Engineer: The target is an ImmA/IrrE family metallo-endopeptidase: MMNNLTVTYLFNYAMIHDIQFEATHLLQPGTPSCCNTTNRKMVINLNNDEEGLPLEIAHEIGHIFNGDKGKFYYCGDSSSSPIEVNAHKTGIKILANYYFEEIPKEEWNVDNFMYYYCIPPSYKDWVIEYLKSL

The starting antibody Fv, with heavy (HC) and light (LC) chains each numbered sequentially, is: VH: QVQLVQSGAEVKKPGASVKVSCKAFGYTSTDQLIHWVRQAPGQGLEWVGWIYIANGNTRYAQKFQGRVTMTRDTSISTAYMELSRLRSDDTAVYYCARGRRGYIFTLESWGQGTMVTVSS VL: DIQMTQSPSSVSASVGDRVTIACQASQYIYNILNWYQQRPGKAPQLLIYKASRLQSGVPSRFSGSGSGTDFTLTINSLQPEDFATYYCQQGSIQPVTFGGGTKLEIK

The two are predicted to dock like this:
Amino acid sequence: MMNNLTVTYLFNYAMIHDIQFEATHLLQPGTPSCCNTTNRKMVINLNNDEEGLPLEIAHEIGHIFNGDKGKFYYCGDSSSSPIEVNAHKTGIKILANYYFEEIPKEEWNVDNFMYYYCIPPSYKDWVIEYLKSL
Amino acid sequence: QVQLVQSGAEVKKPGASVKVSCKAFGYTSTDQLIHWVRQAPGQGLEWVGWIYIANGNTRYAQKFQGRVTMTRDTSISTAYMELSRLRSDDTAVYYCARGRRGYIFTLESWGQGTMVTVSS
Amino acid sequence: DIQMTQSPSSVSASVGDRVTIACQASQYIYNILNWYQQRPGKAPQLLIYKASRLQSGVPSRFSGSGSGTDFTLTINSLQPEDFATYYCQQGSIQPVTFGGGTKLEIK
Repeated sequence: MMNNLTVTYLFNYAMIHDIQFEATHLLQPGTPSCCNTTNRKMVINLNNDEEGLPLEIAHEIGHIFNGDKGKFYYCGDSSSSPIEVNAHKTGIKILANYYFEEIPKEEWNVDNFMYYYCIPPSYKDWVIEYLKSL
Repeated sequence: QVQLVQSGAEVKKPGASVKVSCKAFGYTSTDQLIHWVRQAPGQGLEWVGWIYIANGNTRYAQKFQGRVTMTRDTSISTAYMELSRLRSDDTAVYYCARGRRGYIFTLESWGQGTMVTVSS
Repeated sequence: DIQMTQSPSSVSASVGDRVTIACQASQYIYNILNWYQQRPGKAPQLLIYKASRLQSGVPSRFSGSGSGTDFTLTINSLQPEDFATYYCQQGSIQPVTFGGGTKLEIK
């Protein structure tokens, strides 16, 4: 429930970036969300884990932003391929820009942000460097 | 600290077009959504549409679809709204407003408004 | 489209009074509800966003509450500069829609 606001933001963000999407409750839980970067369209399974859903959506947007070629299925946090890692990183940037918008920099807490969006701990050093650039 | 400055008042005849400009100061990023909102004399606020500055994408309220065109010139940080086939009930103050970065449908900064009067 | 209904349409009050203004959405909008203040002859100014968050520079006598469909704006200890028209606005579902406004008048 707490992620509904972020999901609303992400869908509006996709729309302003000319990304087509279908968000559906008609798929079984665990059916991966996906995107096709050729036609800039994503399908989001709303029955997937609510706490991980914002990162899942942001990741699929990341594939489209990165110009990755083809069709991609969300594999969660277990992929180490450069394409999937870069999609995660792009998605994390989108989430960070939203999450920290109204928080004074002196109050920024990387661990709280990463915990809130279920971001894997292996990204922590990278997140820290990104936040310094903001 | 973003300041939006709009073009001056316009008087138009029915059937004409008007183009209102909105120049942004103190913020040079193209990652911003500019909304247009109008207010007829003595009336409330009515959303006209938005333009995303980075790519030029737009969304218009259904009432204005086919009569409104929103554009931008990123080199001078200026957004435009053009309304065609004007009628007397288009007489209003037209505002531009910048969406808040994290909450793009929260209208954080407003221009001073542009009075458009449509009269025979 | 989401219809936003404000009440009352106008209210008369004295300096120092506590005033509440209601806003009702025709559909569930979570807390994605903004309040604007418009002084006569001026552009609107963002007052409260996300139902309860004060915009920078807004006095603490202003507060917002609510979620879902029912929202309120409260002004504690009304000041002379608070006599204005107040609009609510939802940003959850496009198109963006405003309430009809509440005019706050002296006495």

Analyst: Every structure and binding outcome here is predicted from a model, not measured.

Engineer: What does valine in place of HC Gly102, in CDR-H3, do?

Analyst: Predicted binding is greatly improved, and this variant becomes the parent. Glycine only grazes target Tyr9, Tyr98 and Glu101, whereas valine packs against these and Asn97, probably filling an empty space. Next door, HC Arg101 gains a hydrogen bond to target Asn97 and a salt bridge to Glu101.

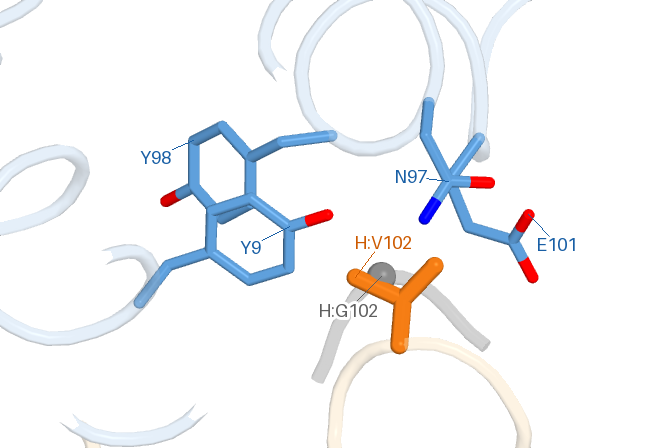
Valine (orange) in place of HC Gly102 (gray), with target Tyr9, Asn97, Tyr98 and Glu101 (blue). Only one of the repeated predictions is pictured each time, with dashes for its possible hydrogen bonds; the text goes by what most predictions agree on, which may be fewer bonds.

Engineer: And lysine in place of LC Arg53, in CDR-L2?

Analyst: Predicted binding is essentially unchanged, so arginine stays. Its salt bridge to target Glu102 disappears and lysine finds no lasting contact, suggesting that this bridge is dispensable.

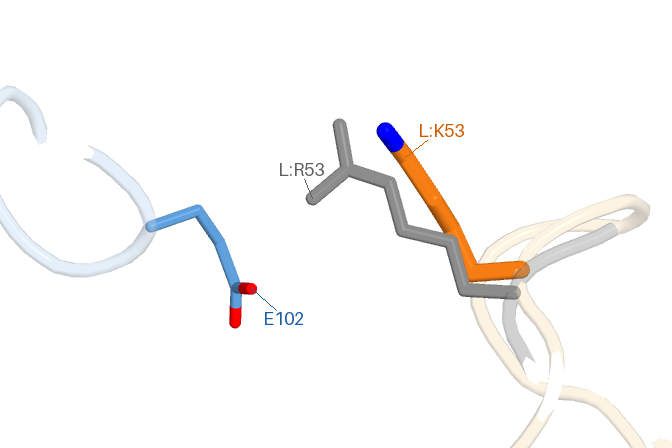
Lysine in place of LC Arg53, with target Glu102.

Engineer: What about valine in place of LC Gln94, in CDR-L3?

Analyst: The calculation favors it, and it is carried forward. Both residues rest against target Met15, but nonpolar valine plausibly suits methionine better. HC Ile104 also gains packing with target Asn12, and the LC Ser92 backbone forms a hydrogen bond to that residue.

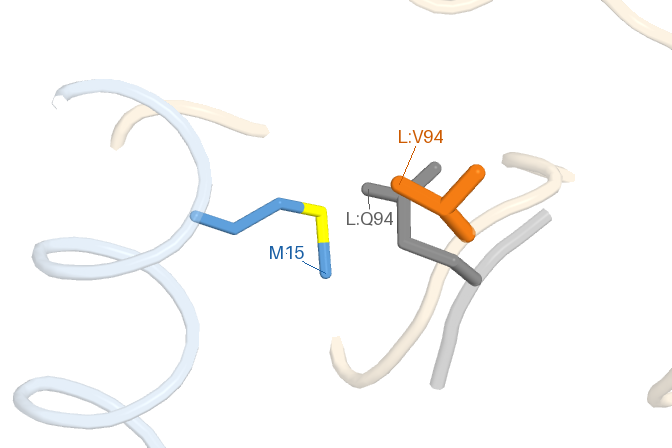
Valine in place of LC Gln94, with target Met15.

Engineer: How does lysine in place of HC Arg101, in CDR-H3, fare?

Analyst: The calculation has no real preference, and the parent stands. Lysine preserves both the packing and the salt bridge with target Glu101, so either positive side chain seems to serve.

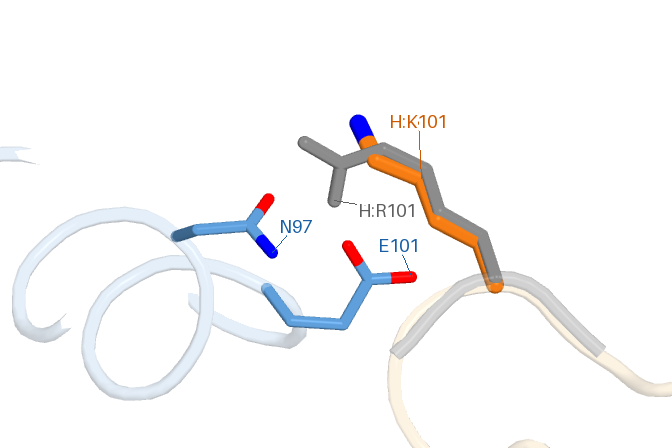
Lysine in place of HC Arg101, with target Asn97 and Glu101.

Engineer: The next step puts methionine in place of HC Tyr52, in CDR-H2.

Analyst: Predicted binding is about the same, so tyrosine remains. The ring lies against target Ile16 and His17, while methionine keeps only Ile16. A new hydrogen bond from LC Tyr30 to target Asn4 may offset the loss.

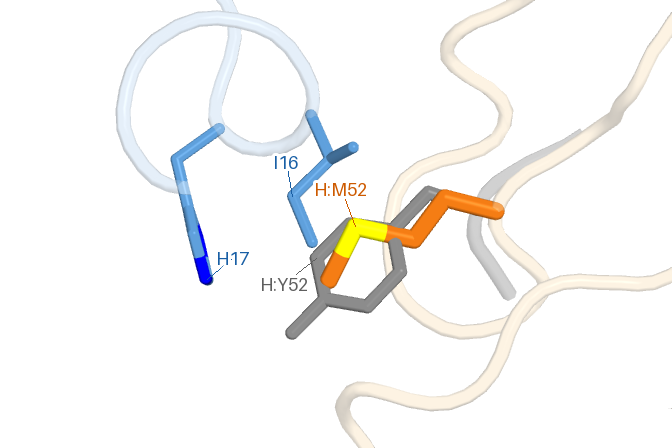
Methionine in place of HC Tyr52, with target Ile16 and His17.

Engineer: What happens with isoleucine in place of LC Asn31, in CDR-L1?

Analyst: It is predicted to bind more weakly and is dropped. Isoleucine packs against target Leu5, which asparagine only brushes. However, LC Tyr30 loses its packing with target Asn4, and LC Ser92 its backbone hydrogen bond to target Asn12. The local gain may come at the cost of the surrounding fit.

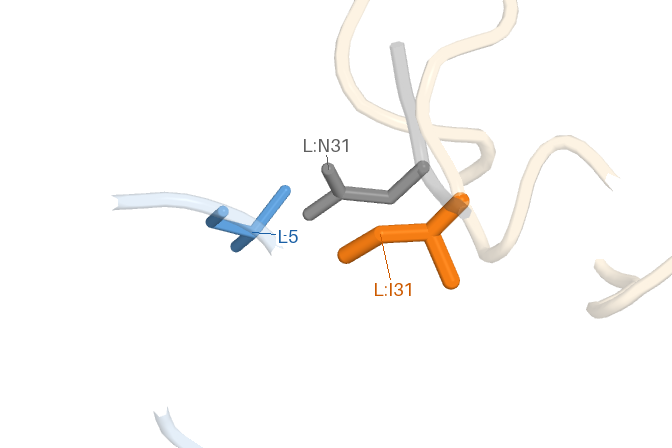
Isoleucine in place of LC Asn31, with target Leu5.

Engineer: And asparagine in place of HC Arg100, in CDR-H3?

Analyst: Predicted binding is reduced, so arginine stays. Its salt bridge to target Glu102 gives way to a faint contact with Glu101. HC Tyr103 gains packing with target Tyr98 and a hydrogen bond to Glu102, but these apparently cannot replace the charge pair.

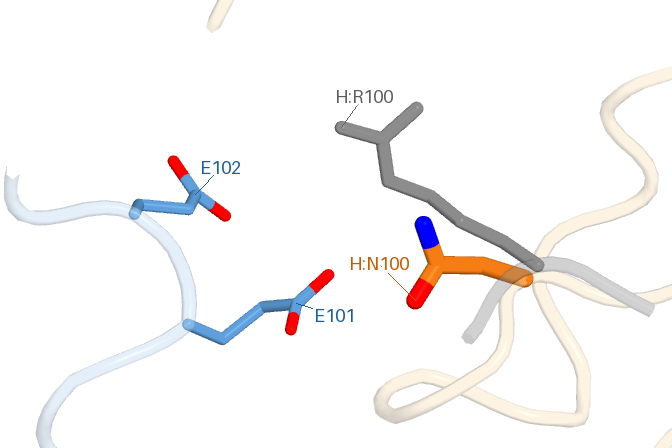
Asparagine in place of HC Arg100, with target Glu101 and Glu102.

Engineer: What does phenylalanine in place of LC Asn31 give?

Analyst: It is strongly disfavored by the calculation and set aside. Like asparagine, the ring hardly reaches target Leu5, and LC Tyr30 gains a hydrogen bond to target Asn4. These contacts do not explain the large drop.

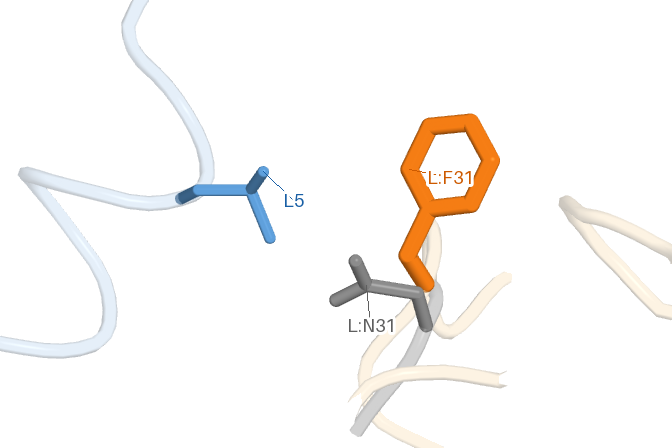
Phenylalanine in place of LC Asn31, with target Leu5.

Engineer: How about leucine in place of LC Ser92, in CDR-L3?

Analyst: Predicted binding holds level, and serine is retained. The hydrogen bond to target Asn12 comes from the backbone and survives the substitution. Leucine adds packing against target Thr8, while HC Ile104 loses its packing with target Asn12.

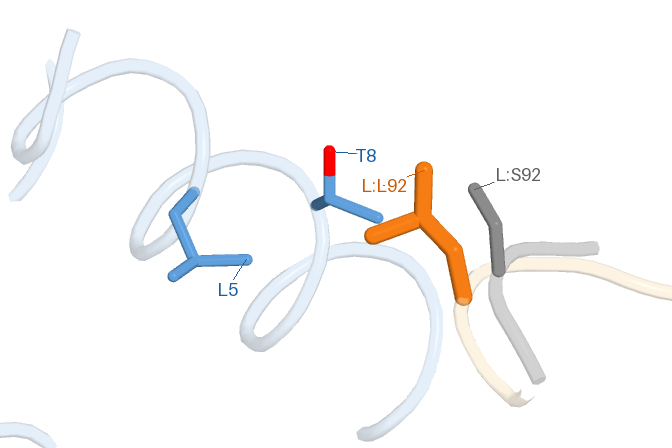
Leucine in place of LC Ser92, with target Leu5 and Thr8.

Engineer: What follows from arginine in place of LC Tyr30, in CDR-L1?

Analyst: The variant is predicted to bind far more weakly and is not kept. Tyrosine sits against target Asn4 and Leu5. With arginine, the complex cannot be modelled reliably, so there are no trustworthy new contacts to explain the result.

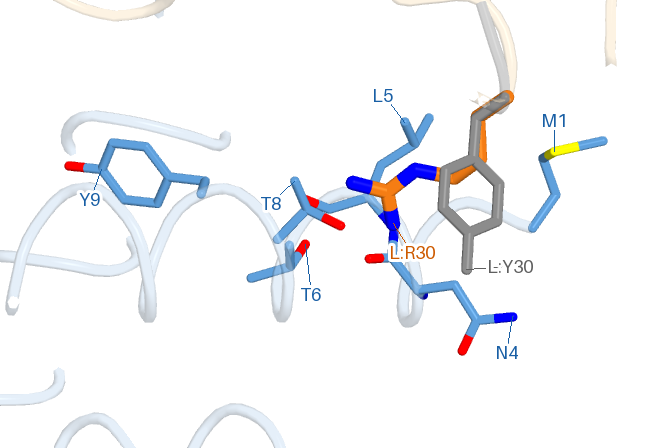
Arginine in place of LC Tyr30, overlaid on the parent's pose, with target residues including Asn4 and Leu5.

Engineer: And glycine in place of LC Ser92?

Analyst: Predicted binding is effectively unchanged, leaving the parent as it is. The backbone still bonds to target Asn12, so the side chain appears to matter little. LC Tyr30 gains a hydrogen bond to target Asn4, and HC Ile104 stops packing against target Asn12.

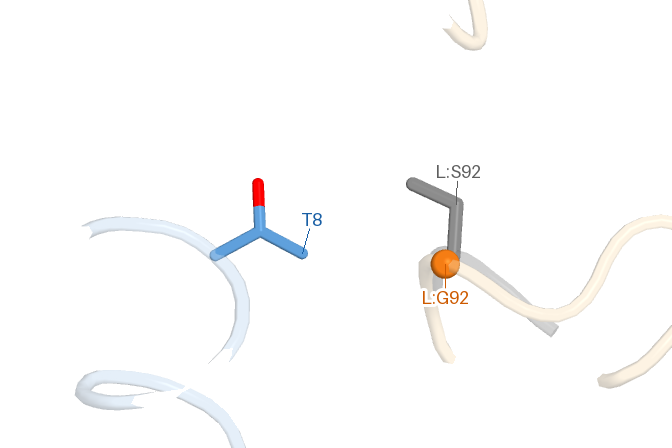
Glycine in place of LC Ser92, with target Thr8.

Engineer: This step puts glutamine in place of HC Arg101.

Analyst: The calculation disfavors it, and arginine remains. Neutral glutamine loses the salt bridge and scarcely meets target Glu101. Since lysine is tolerated, positive charge is probably what this position needs.

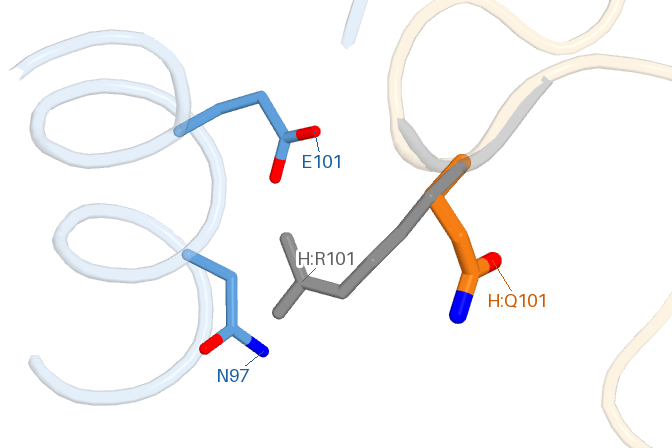
Glutamine in place of HC Arg101, with target Asn97 and Glu101.

Engineer: What about arginine in place of HC Tyr103, in CDR-H3?

Analyst: Predicted binding is sharply reduced, so tyrosine stays. Arginine trades the ring's packing against target Glu101 and Glu102 for a salt bridge to Glu102. HC Val102 loses its packing with target Tyr9, LC Tyr49 loses its hydrogen bond to target Glu102, and packing against target Leu5 passes from LC Tyr30 to LC Asn31. The ring may support its neighbors in a way that an added charge cannot.

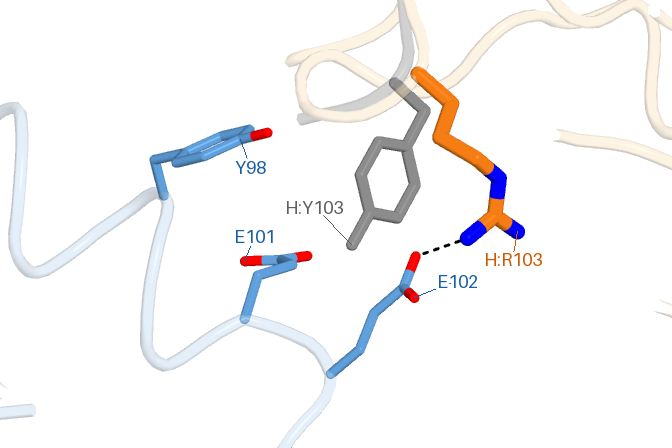
Arginine in place of HC Tyr103, with target Tyr98, Glu101 and Glu102.

Engineer: How does asparagine in place of LC Tyr30 compare?

Analyst: It is predicted to bind about as tightly as the parent, which stands. Asparagine keeps the packing with target Leu5 and exchanges that with Asn4 for a hydrogen bond to the Asn3 backbone. LC Tyr28 also settles against target Asn3, while HC Ile104 loses its packing with target Asn12. A ring seems optional here.

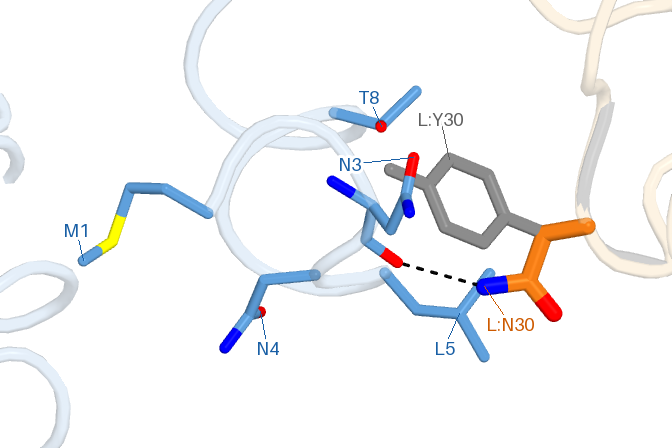
Asparagine in place of LC Tyr30, with target residues including Asn3, Asn4 and Leu5.

Engineer: And phenylalanine in place of HC Ile104, in CDR-H3?

Analyst: This variant is predicted to bind more tightly and becomes the parent. Phenylalanine keeps isoleucine's contacts with target Asn12 and Ile16 and adds Tyr9 and Tyr13, so the larger ring probably covers this helix face better. HC Tyr52 gains a hydrogen bond to target His17, while HC Tyr103 and LC Asn31 gain packing with target Tyr98 and Leu5, respectively.

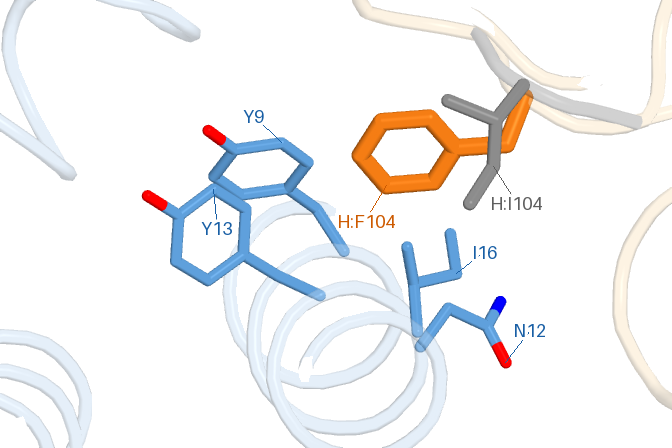
Phenylalanine in place of HC Ile104, with target Tyr9, Asn12, Tyr13 and Ile16.

Engineer: On this parent, what does glycine in place of LC Ser92 do?

Analyst: The calculation again finds little difference, and serine stays. Either residue supplies the backbone hydrogen bond to target Asn12.

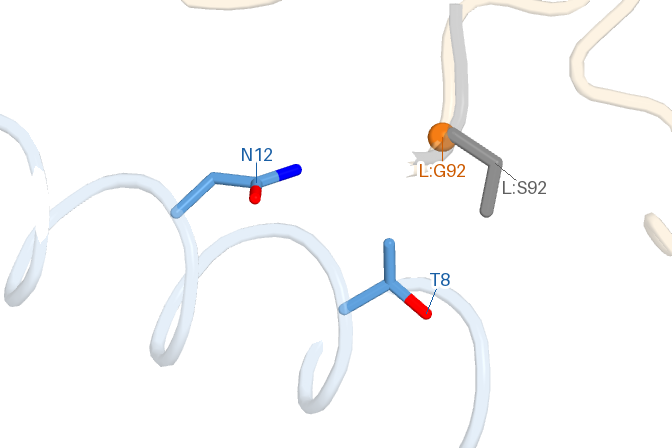
Glycine in place of LC Ser92, with target Thr8 and Asn12.

Engineer: What about tyrosine in place of HC Phe104?

Analyst: Predicted binding is greatly reduced, so phenylalanine is kept. The ring leaves target Tyr9, Asn12, Tyr13 and Ile16 for Leu5 and Tyr98, hydrogen bonding to the latter. Other contacts shift too: HC Tyr103 takes over target Tyr9 from HC Val102, HC Arg101 replaces HC Arg100 at target Glu102, and HC Tyr52 loses its hydrogen bond to target His17. The added hydroxyl may fit poorly in the original site, forcing a different arrangement.

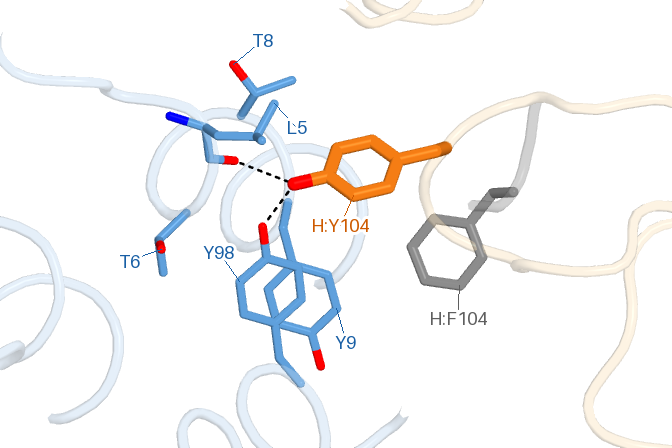
Tyrosine in place of HC Phe104, with the parent overlaid on the new pose and target residues including Leu5, Tyr9 and Tyr98.

Engineer: Which design comes out best overall?

Analyst: The one with valine in place of HC Gly102, valine in place of LC Gln94 and phenylalanine in place of HC Ile104. It has a confidently modelled interface and is predicted to bind far more tightly than the start.

Its sequence is: VH: QVQLVQSGAEVKKPGASVKVSCKAFGYTSTDQLIHWVRQAPGQGLEWVGWIYIANGNTRYAQKFQGRVTMTRDTSISTAYMELSRLRSDDTAVYYCARGRRVYFFTLESWGQGTMVTVSS VL: DIQMTQSPSSVSASVGDRVTIACQASQYIYNILNWYQQRPGKAPQLLIYKASRLQSGVPSRFSGSGSGTDFTLTINSLQPEDFATYYCQQGSIVPVTFGGGTKLEIK

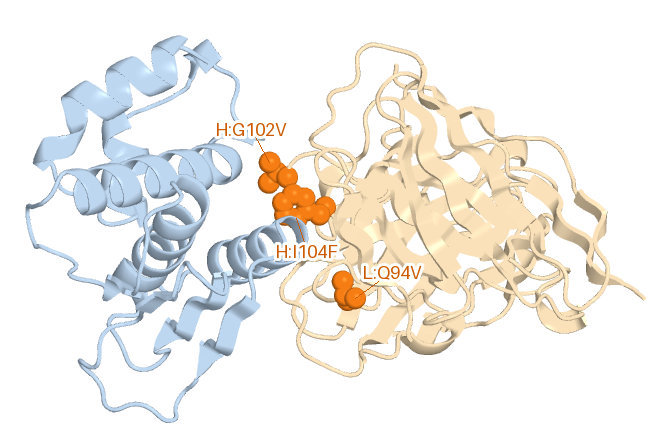
The final complex, with the target pale blue, the binder pale orange and side chains that differ from the start as orange spheres.

Engineer: What does this target want from a binder?

Analyst: The predictions favor nonpolar packing against its helices and positive charge beside its glutamates, largely from CDR-H3. That means valine at HC 102 against target Tyr9 and Tyr98, phenylalanine at HC 104 along the helix from target Tyr9 to Ile16, and valine at LC 94 against target Met15. Around target Glu101 and Glu102, they favor arginine at HC 100, arginine or lysine at HC 101, and tyrosine at HC 103.

HC 52, LC 53 and LC 92 tolerate the substitutions tried, and LC 30 accepts tyrosine or asparagine. The predictions argue against neutral amides at HC 100 or 101, arginine at HC 103 or LC 30, bulky nonpolar residues at LC 31, and tyrosine at HC 104.